The starting design is a 63-residue minibinder with two helices, modelled against a helix-turn-helix domain-containing protein from Shewanella.

Target: MSNITFPIALWEGFEAVHTEQNQQTLIIHLKPIDNGHCACGKPAKAVHDTSLRSVSERTILAFQVQLRLPVRRILCPDCGIVREHISWLKPYARQTTLLIEHVEALLKLLPIKHISQLLGLHWHTIKTIDKRRLAREVTEPDWSRVKRLVMDEFALFK

Starting binder: SKLEELEEYMEKEAKYQMEILEVILKLTGGDEEEVEKIKKEFREEMRHKLKMFREYAKEEEES

This is the structural model for those sequences.
């Protein structure tokens, strides 16, 4: 029996199936282990469609690491056709949730320059994460609560 | 303290990166000696980075 995946704690709902190298980028290909779940918590009845995405992880030993994964719309028994909920990746994010949270925590302790050197992320990427964190914490009232529920608090209802 | 918080986040980061590295090494293959050599190099690099950033954090507290 071959052990081709590591503990799913890294990328819940997915398994790593192979890697490839493109110059200084390591690409980890992920495959879903099931049909996924709706944000409401219900398991999907079927997969409606799939598109491939690339998501940035950390720099490791001077290699940029990217995840290549299917992002899917699924058929939820209660909600209909919806985007699959992925606990470690926010909708449309270019980085994993854990990477973003780690950068945000370090920003309380270190200037952007030092975080960039530590994590191997471009200064601009860290600045964008910081701007989004600040906008999230100091947001003018929005009479449409749906947009706010889609942001970072979306993961809380799992 | 800031230093303690930094150490916690750096240890978490090192563990997370090691887990990703282990996935990469398992999928690419290689003999046991080569894998352990790469892991040793990674641990040494992380210890060095942590030492450097402890010094940065001390400087920021003393501002």

Binder helix 1 makes most of the contacts, running from target L109 past E57 and R58 to a largely hydrophobic surface around L10, W11 and I28. Helix 2 lies against target L61 and the region from L110 to L118. All structures and binding outcomes here come from predicted complexes, not from measurements. Each mutant is built on the best design so far, called the parent.

## Mutant 1: Y16R + F42H

Binder Y16 touches target L10, R58 and L98 and hydrogen-bonds to E57, while binder F42 rests on target I60 and L61. The mutant ranks far worse. It cannot be placed reliably on the target, so neither substitution can be singled out.

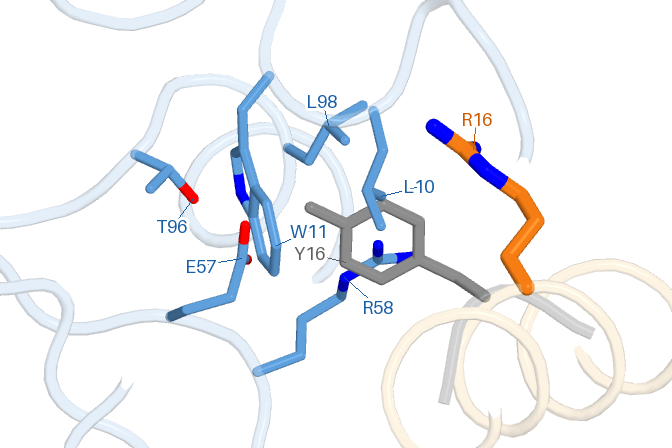
Y16R, with the old side chain gray, the new one orange, and target residues including L10, E57 and R58 blue. Throughout, dashed lines are the polar contacts of just the one model drawn; some don't hold up in repeat predictions, and the text doesn't count them.

## Mutant 2: Y16R

The same tyrosine, beside target E57 and R58, is now replaced alone. Computed binding goes down. Arginine forms a salt bridge with target E57 and a hydrogen bond to the L10 backbone, but repulsion from nearby R58 may offset both.

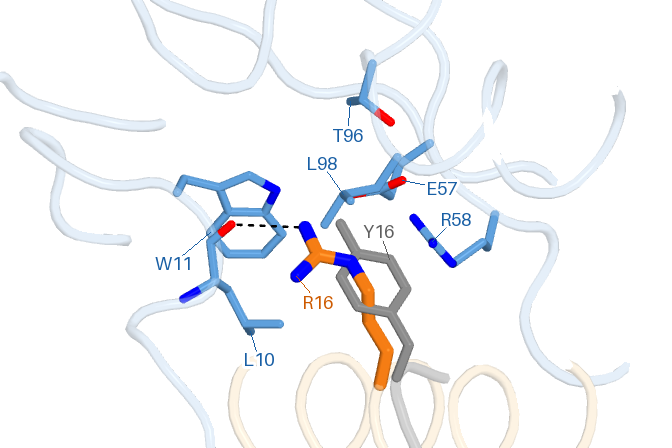
Y16R among target L10, E57, R58 and L98.

## Mutant 3: E5Y

Binder E5 only grazes target L109. With tyrosine there, the design is a much poorer predicted binder. No reliable binding mode emerges, and so faint an original contact does not explain the drop.

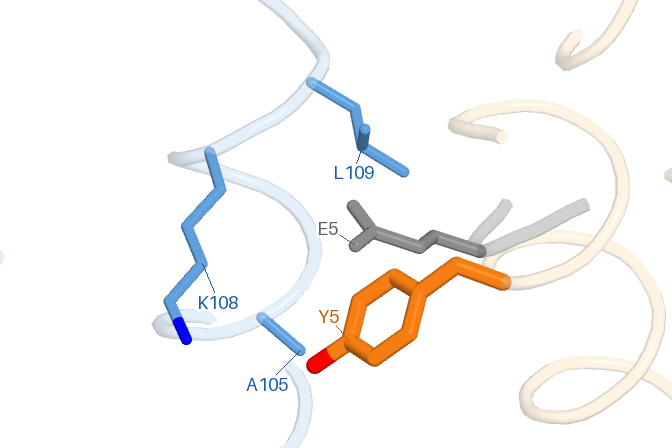
E5Y near target A105, K108 and L109.

## Mutant 4: I20L + E22K

Binder I20 nestles among target L10, W11, E57 and I60, whereas binder E22 has no consistent partner. Computed binding falls sharply, and the model finds no convincing placement. The site may need isoleucine's branching, though the charge reversal could also be responsible.

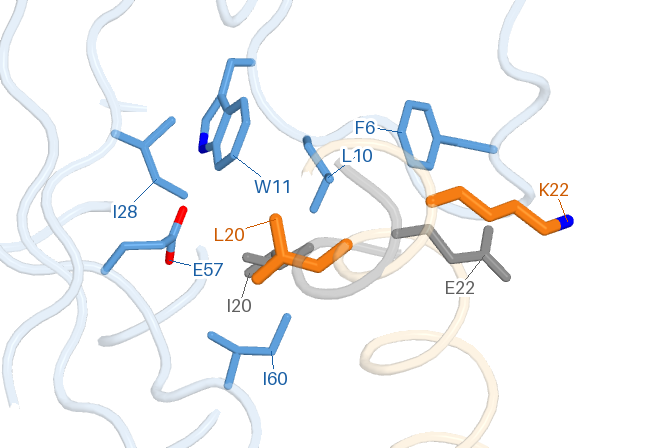
I20L + E22K with target L10, W11, E57 and I60.

## Mutant 5: E13A + E19D + I38S + F53Q

Binder E13 makes a salt bridge to target R58 and a hydrogen bond to H102. Binder E19 touches target L10, binder I38 brushes target L61, and binder F53 covers target L110 and L118. The modelled interaction gets weaker.

The new A13 backbone and Q53 hydrogen-bond to target R58 and H114 respectively, probably too little to repay the lost salt bridge and leucine contacts. Binder D19 shifts to target P7.

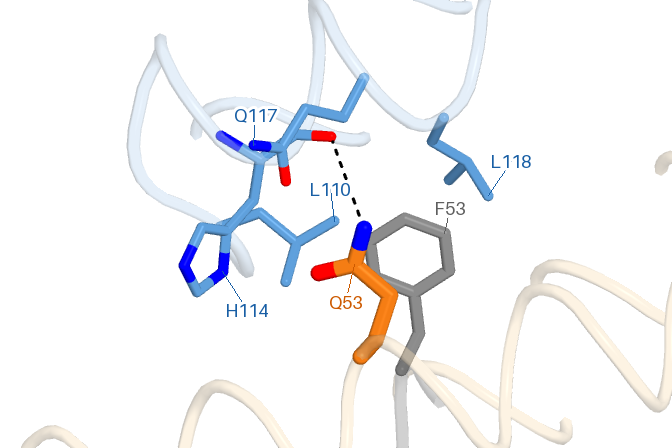
F53Q beside target L110, H114 and L118.

## Mutant 6: E5L + E41M

These binder glutamates sit at the rim, E5 skimming target L109 and E41 skimming target L61. The pair ranks far worse. With no trustworthy complex to inspect, the cause stays unclear.

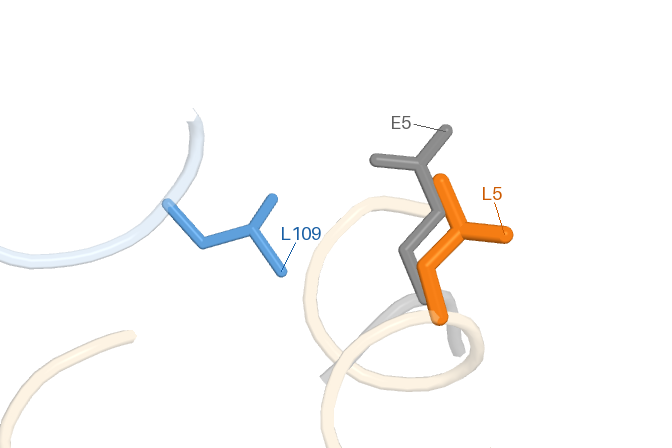
E5L near target L109, with the mutant laid onto the parent's pose.

## Mutant 7: F53M + Y56W

On binder helix 2, F53 lies against target L110 and L118, and Y56 against target H114. This mutant is predicted to bind more tightly and becomes the parent.

Binder W56 spans target L110, H114, Q117 and L118, while M53 keeps only a light touch on L118. The larger indole ring plausibly takes over the patch, with flexible methionine making room, but neither substitution is tested alone.

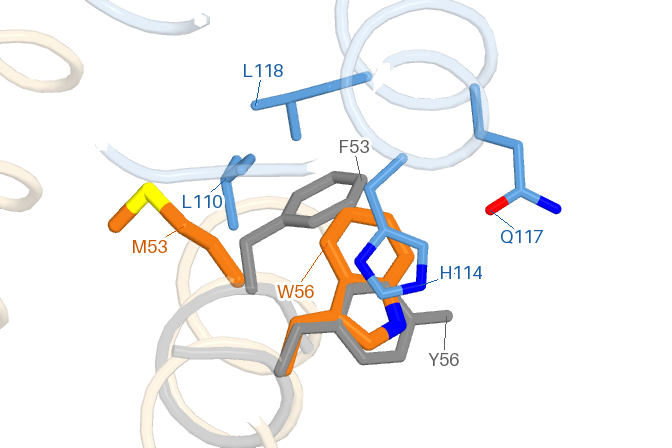
F53M + Y56W against target L110, H114, Q117 and L118.

## Mutant 8: E19R

Binder E19 leans on target L10. Reversing its charge leaves computed binding about the same, so the parent stays. Arginine keeps that contact and hydrogen-bonds to the target backbone at P7 and I8. Binder Y16 loses its packing against target E57, which may cancel the gain.

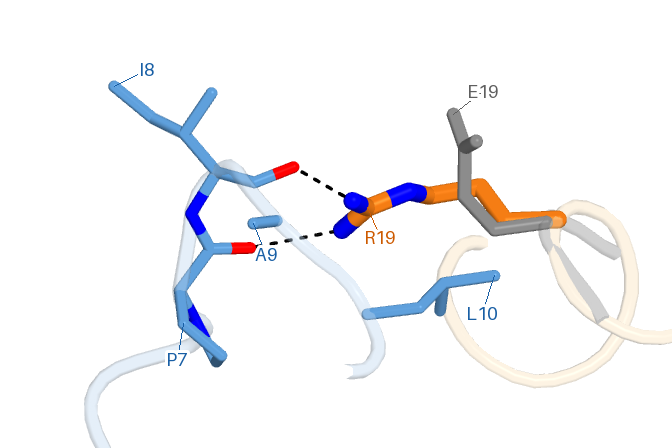
E19R alongside target P7, I8, A9 and L10.

## Mutant 9: Y16R

In this parent, binder Y16 contacts target I8, L10, R58 and L98 and hydrogen-bonds to E57. The modelled interaction gets much weaker. This time arginine meets only target R58, so it likely pays for the like charge without a compensating salt bridge.

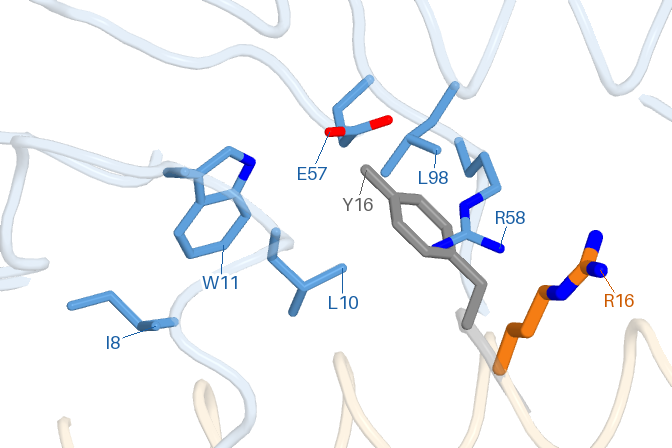
Y16R with target I8, L10, E57, R58 and L98.

## Mutant 10: E5S + E41D

Binder E5 and E41 now rest on target L109 and L61 respectively. Shortening both gives a far poorer predicted binder. Serine still reaches L109, but aspartate hardly meets L61. Binder E13 and Y16 also lose their hydrogen bonds to target H102 and E57, suggesting that helix 1 sits differently.

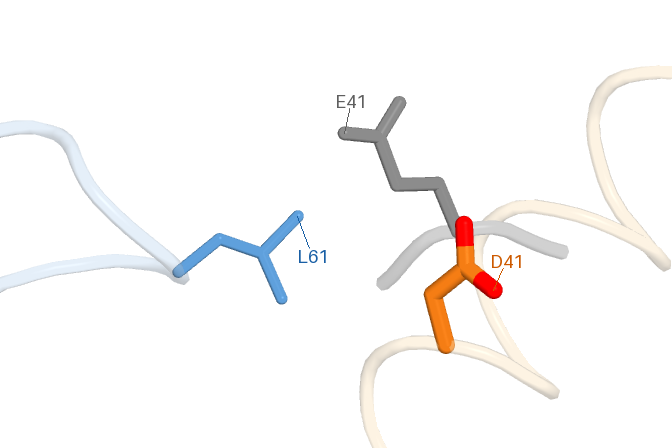
E41D next to target L61.

## Mutant 11: L6R + E13N + L27D + E45D

Binder L6 covers target L109 and L110, and binder L27 lies along the target strand from A16 to T19. Binder E13 pairs with target R58 and H102, and binder E45 touches target L61. Computed binding drops steeply.

The new D27 leaves the strand for target I4, and N13 keeps a hydrogen bond to target R58 but no salt bridge. These losses probably outweigh the bond that binder R6 gains to the target L109 backbone.

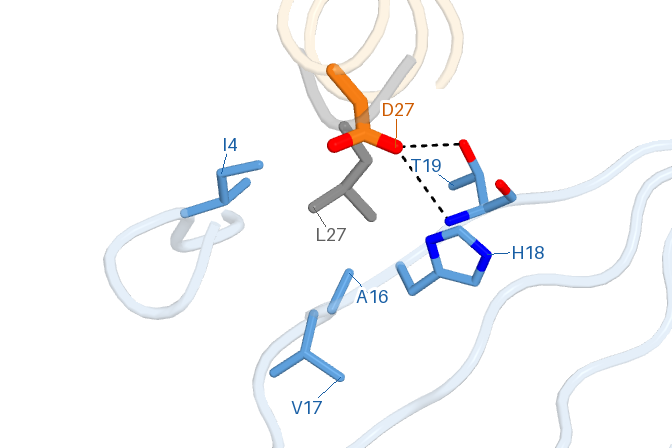
L27D with target I4 and A16 through T19.

## Mutant 12: Y9L

Binder Y9 sits against target A105 and L109. Leucine ranks better and is carried forward. It contacts target A105 and L106, and binder K2 gains a hydrogen bond to the target L109 backbone. A smaller aliphatic side chain seems to fit this nonpolar helix face more snugly.

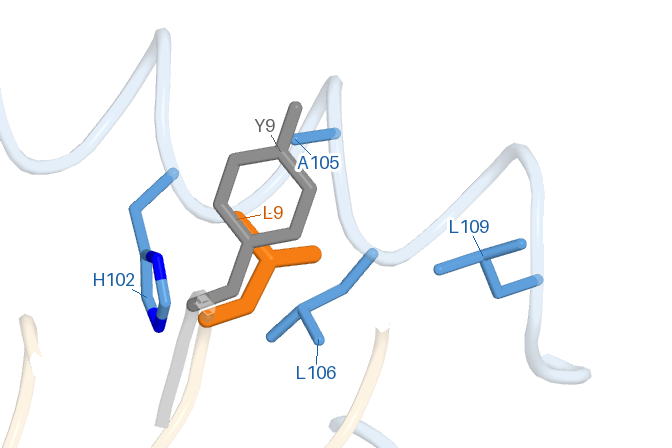
Y9L facing target H102, A105, L106 and L109.

## Mutant 13: E5R + E19R + F42H + M53I

In the parent, E5 touches target L109, E19 target L10, F42 target I60 and L61, and M53 target L118. The modelled interaction gets stronger, and all four substitutions are kept.

Binder R19 adds hydrogen bonds to the target backbone at P7 and I8, while binder R5, H42 and I53 retain target L109, L61 and L118 respectively. Since E19R alone is neutral in an earlier parent, the gain may come from the others or from the combination.

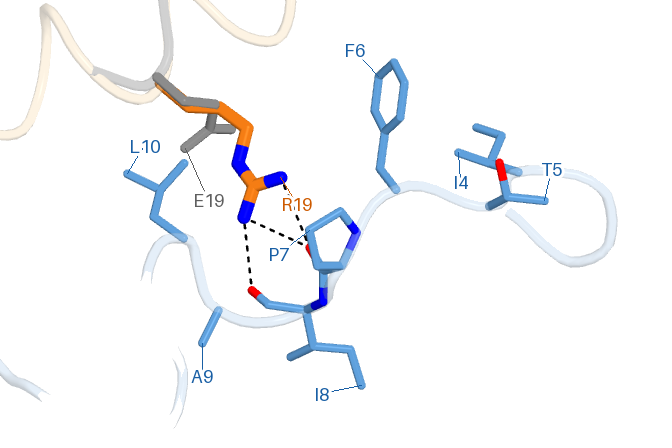
E19R beside the target stretch from I4 to L10.

## Mutant 14: L6F + K12Y

Binder L6 rests on target L109 and L110, and binder K12 has no lasting contact. The mutant is predicted to bind more weakly. Phenylalanine keeps both leucines and tyrosine reaches target I4 and F6, but binder W56 loses target L110. Crowding by the new ring at position 6 is one possible cause.

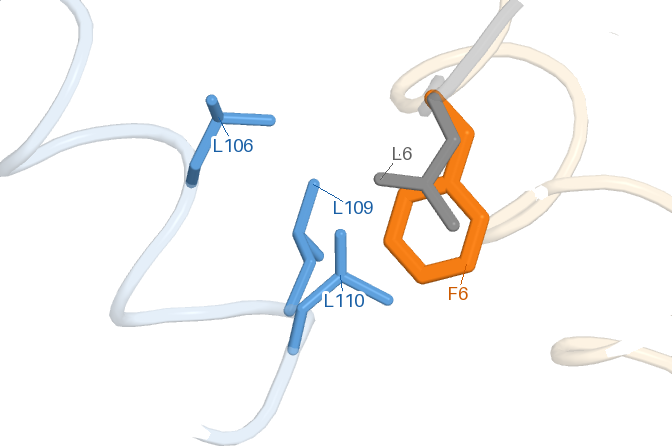
L6F near target L106, L109 and L110.

## Mutant 15: Y16R + K40Q

Binder Y16 still contacts target L10, E57, R58 and L98, while binder K40 has no regular partner. The ranking is essentially unchanged, and the parent stays. Arginine bonds to target E57 and the L10 backbone, perhaps balancing repulsion from R58. Mutant 2 makes the same bonds, so they do not explain the greater tolerance here.

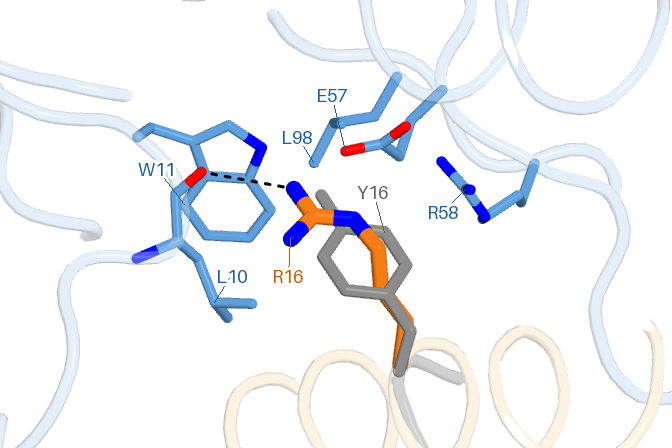
Y16R surrounded by target L10, W11, E57, R58 and L98.

## Mutant 16: Y16R + T28M

The tyrosine bonded to target E57 is replaced together with binder T28, which just reaches target T19. Computed binding holds about level, and neither substitution is kept. Arginine again bridges to target E57 close to R58, and methionine adds no real contact.

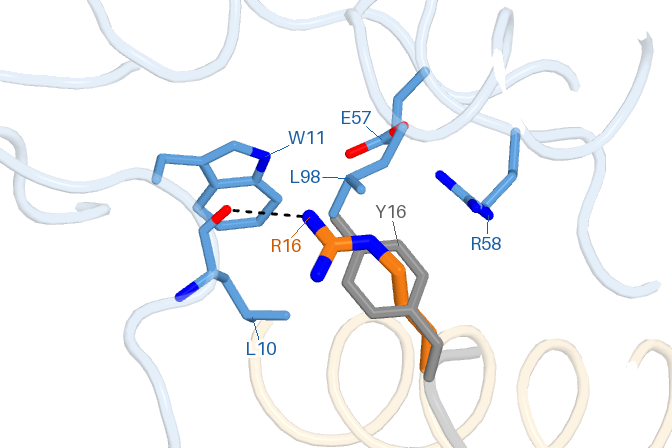
Y16R close to target L10, E57 and R58.

## The resulting design

Mutant 13 is the best overall and a far better predicted binder than the start. It carries E5R + Y9L + E19R + F42H + F53I + Y56W.

Final binder: SKLERLEELMEKEAKYQMRILEVILKLTGGDEEEVEKIKKEHREEMRHKLKMIREWAKEEEES

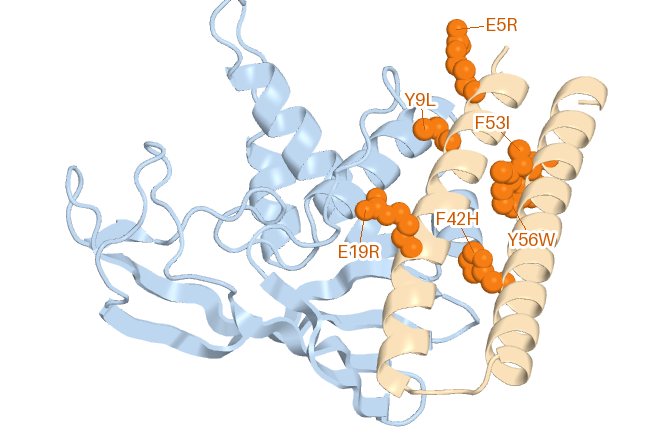
The final complex, with the target pale blue, the binder pale orange and the substituted side chains as orange spheres.

## What this target wants

The predictions favor an aliphatic face along binder helix 1: L6 and L9 against target A105, L109 and L110, I20 by target L10 and W11, and I24 and L27 on the target strands. Y9L is the only gain isolated to one substitution.

In the middle, they favor an acidic residue at binder position 13 facing target R58, and tyrosine at 16 bonding to target E57. Arginine at 16 is at best neutral and sometimes very costly. Arginine at 19 reaches the target backbone but brings no computed gain alone.

On helix 2, the preferred models put tryptophan at 56 over target L110, H114, Q117 and L118, with a medium-sized hydrophobic neighbour at 53. Binder H42 and E45 hold target L61, and binder K49 holds target L118.

At binder position 5, long charged side chains appear best, since every mutant with tyrosine, leucine or serine there ranks far worse. Judging from combined substitutions only, the predictions also argue against reshaping binder I20, shortening E13, replacing E41, or putting an aromatic ring at 6 or a negative charge at 27.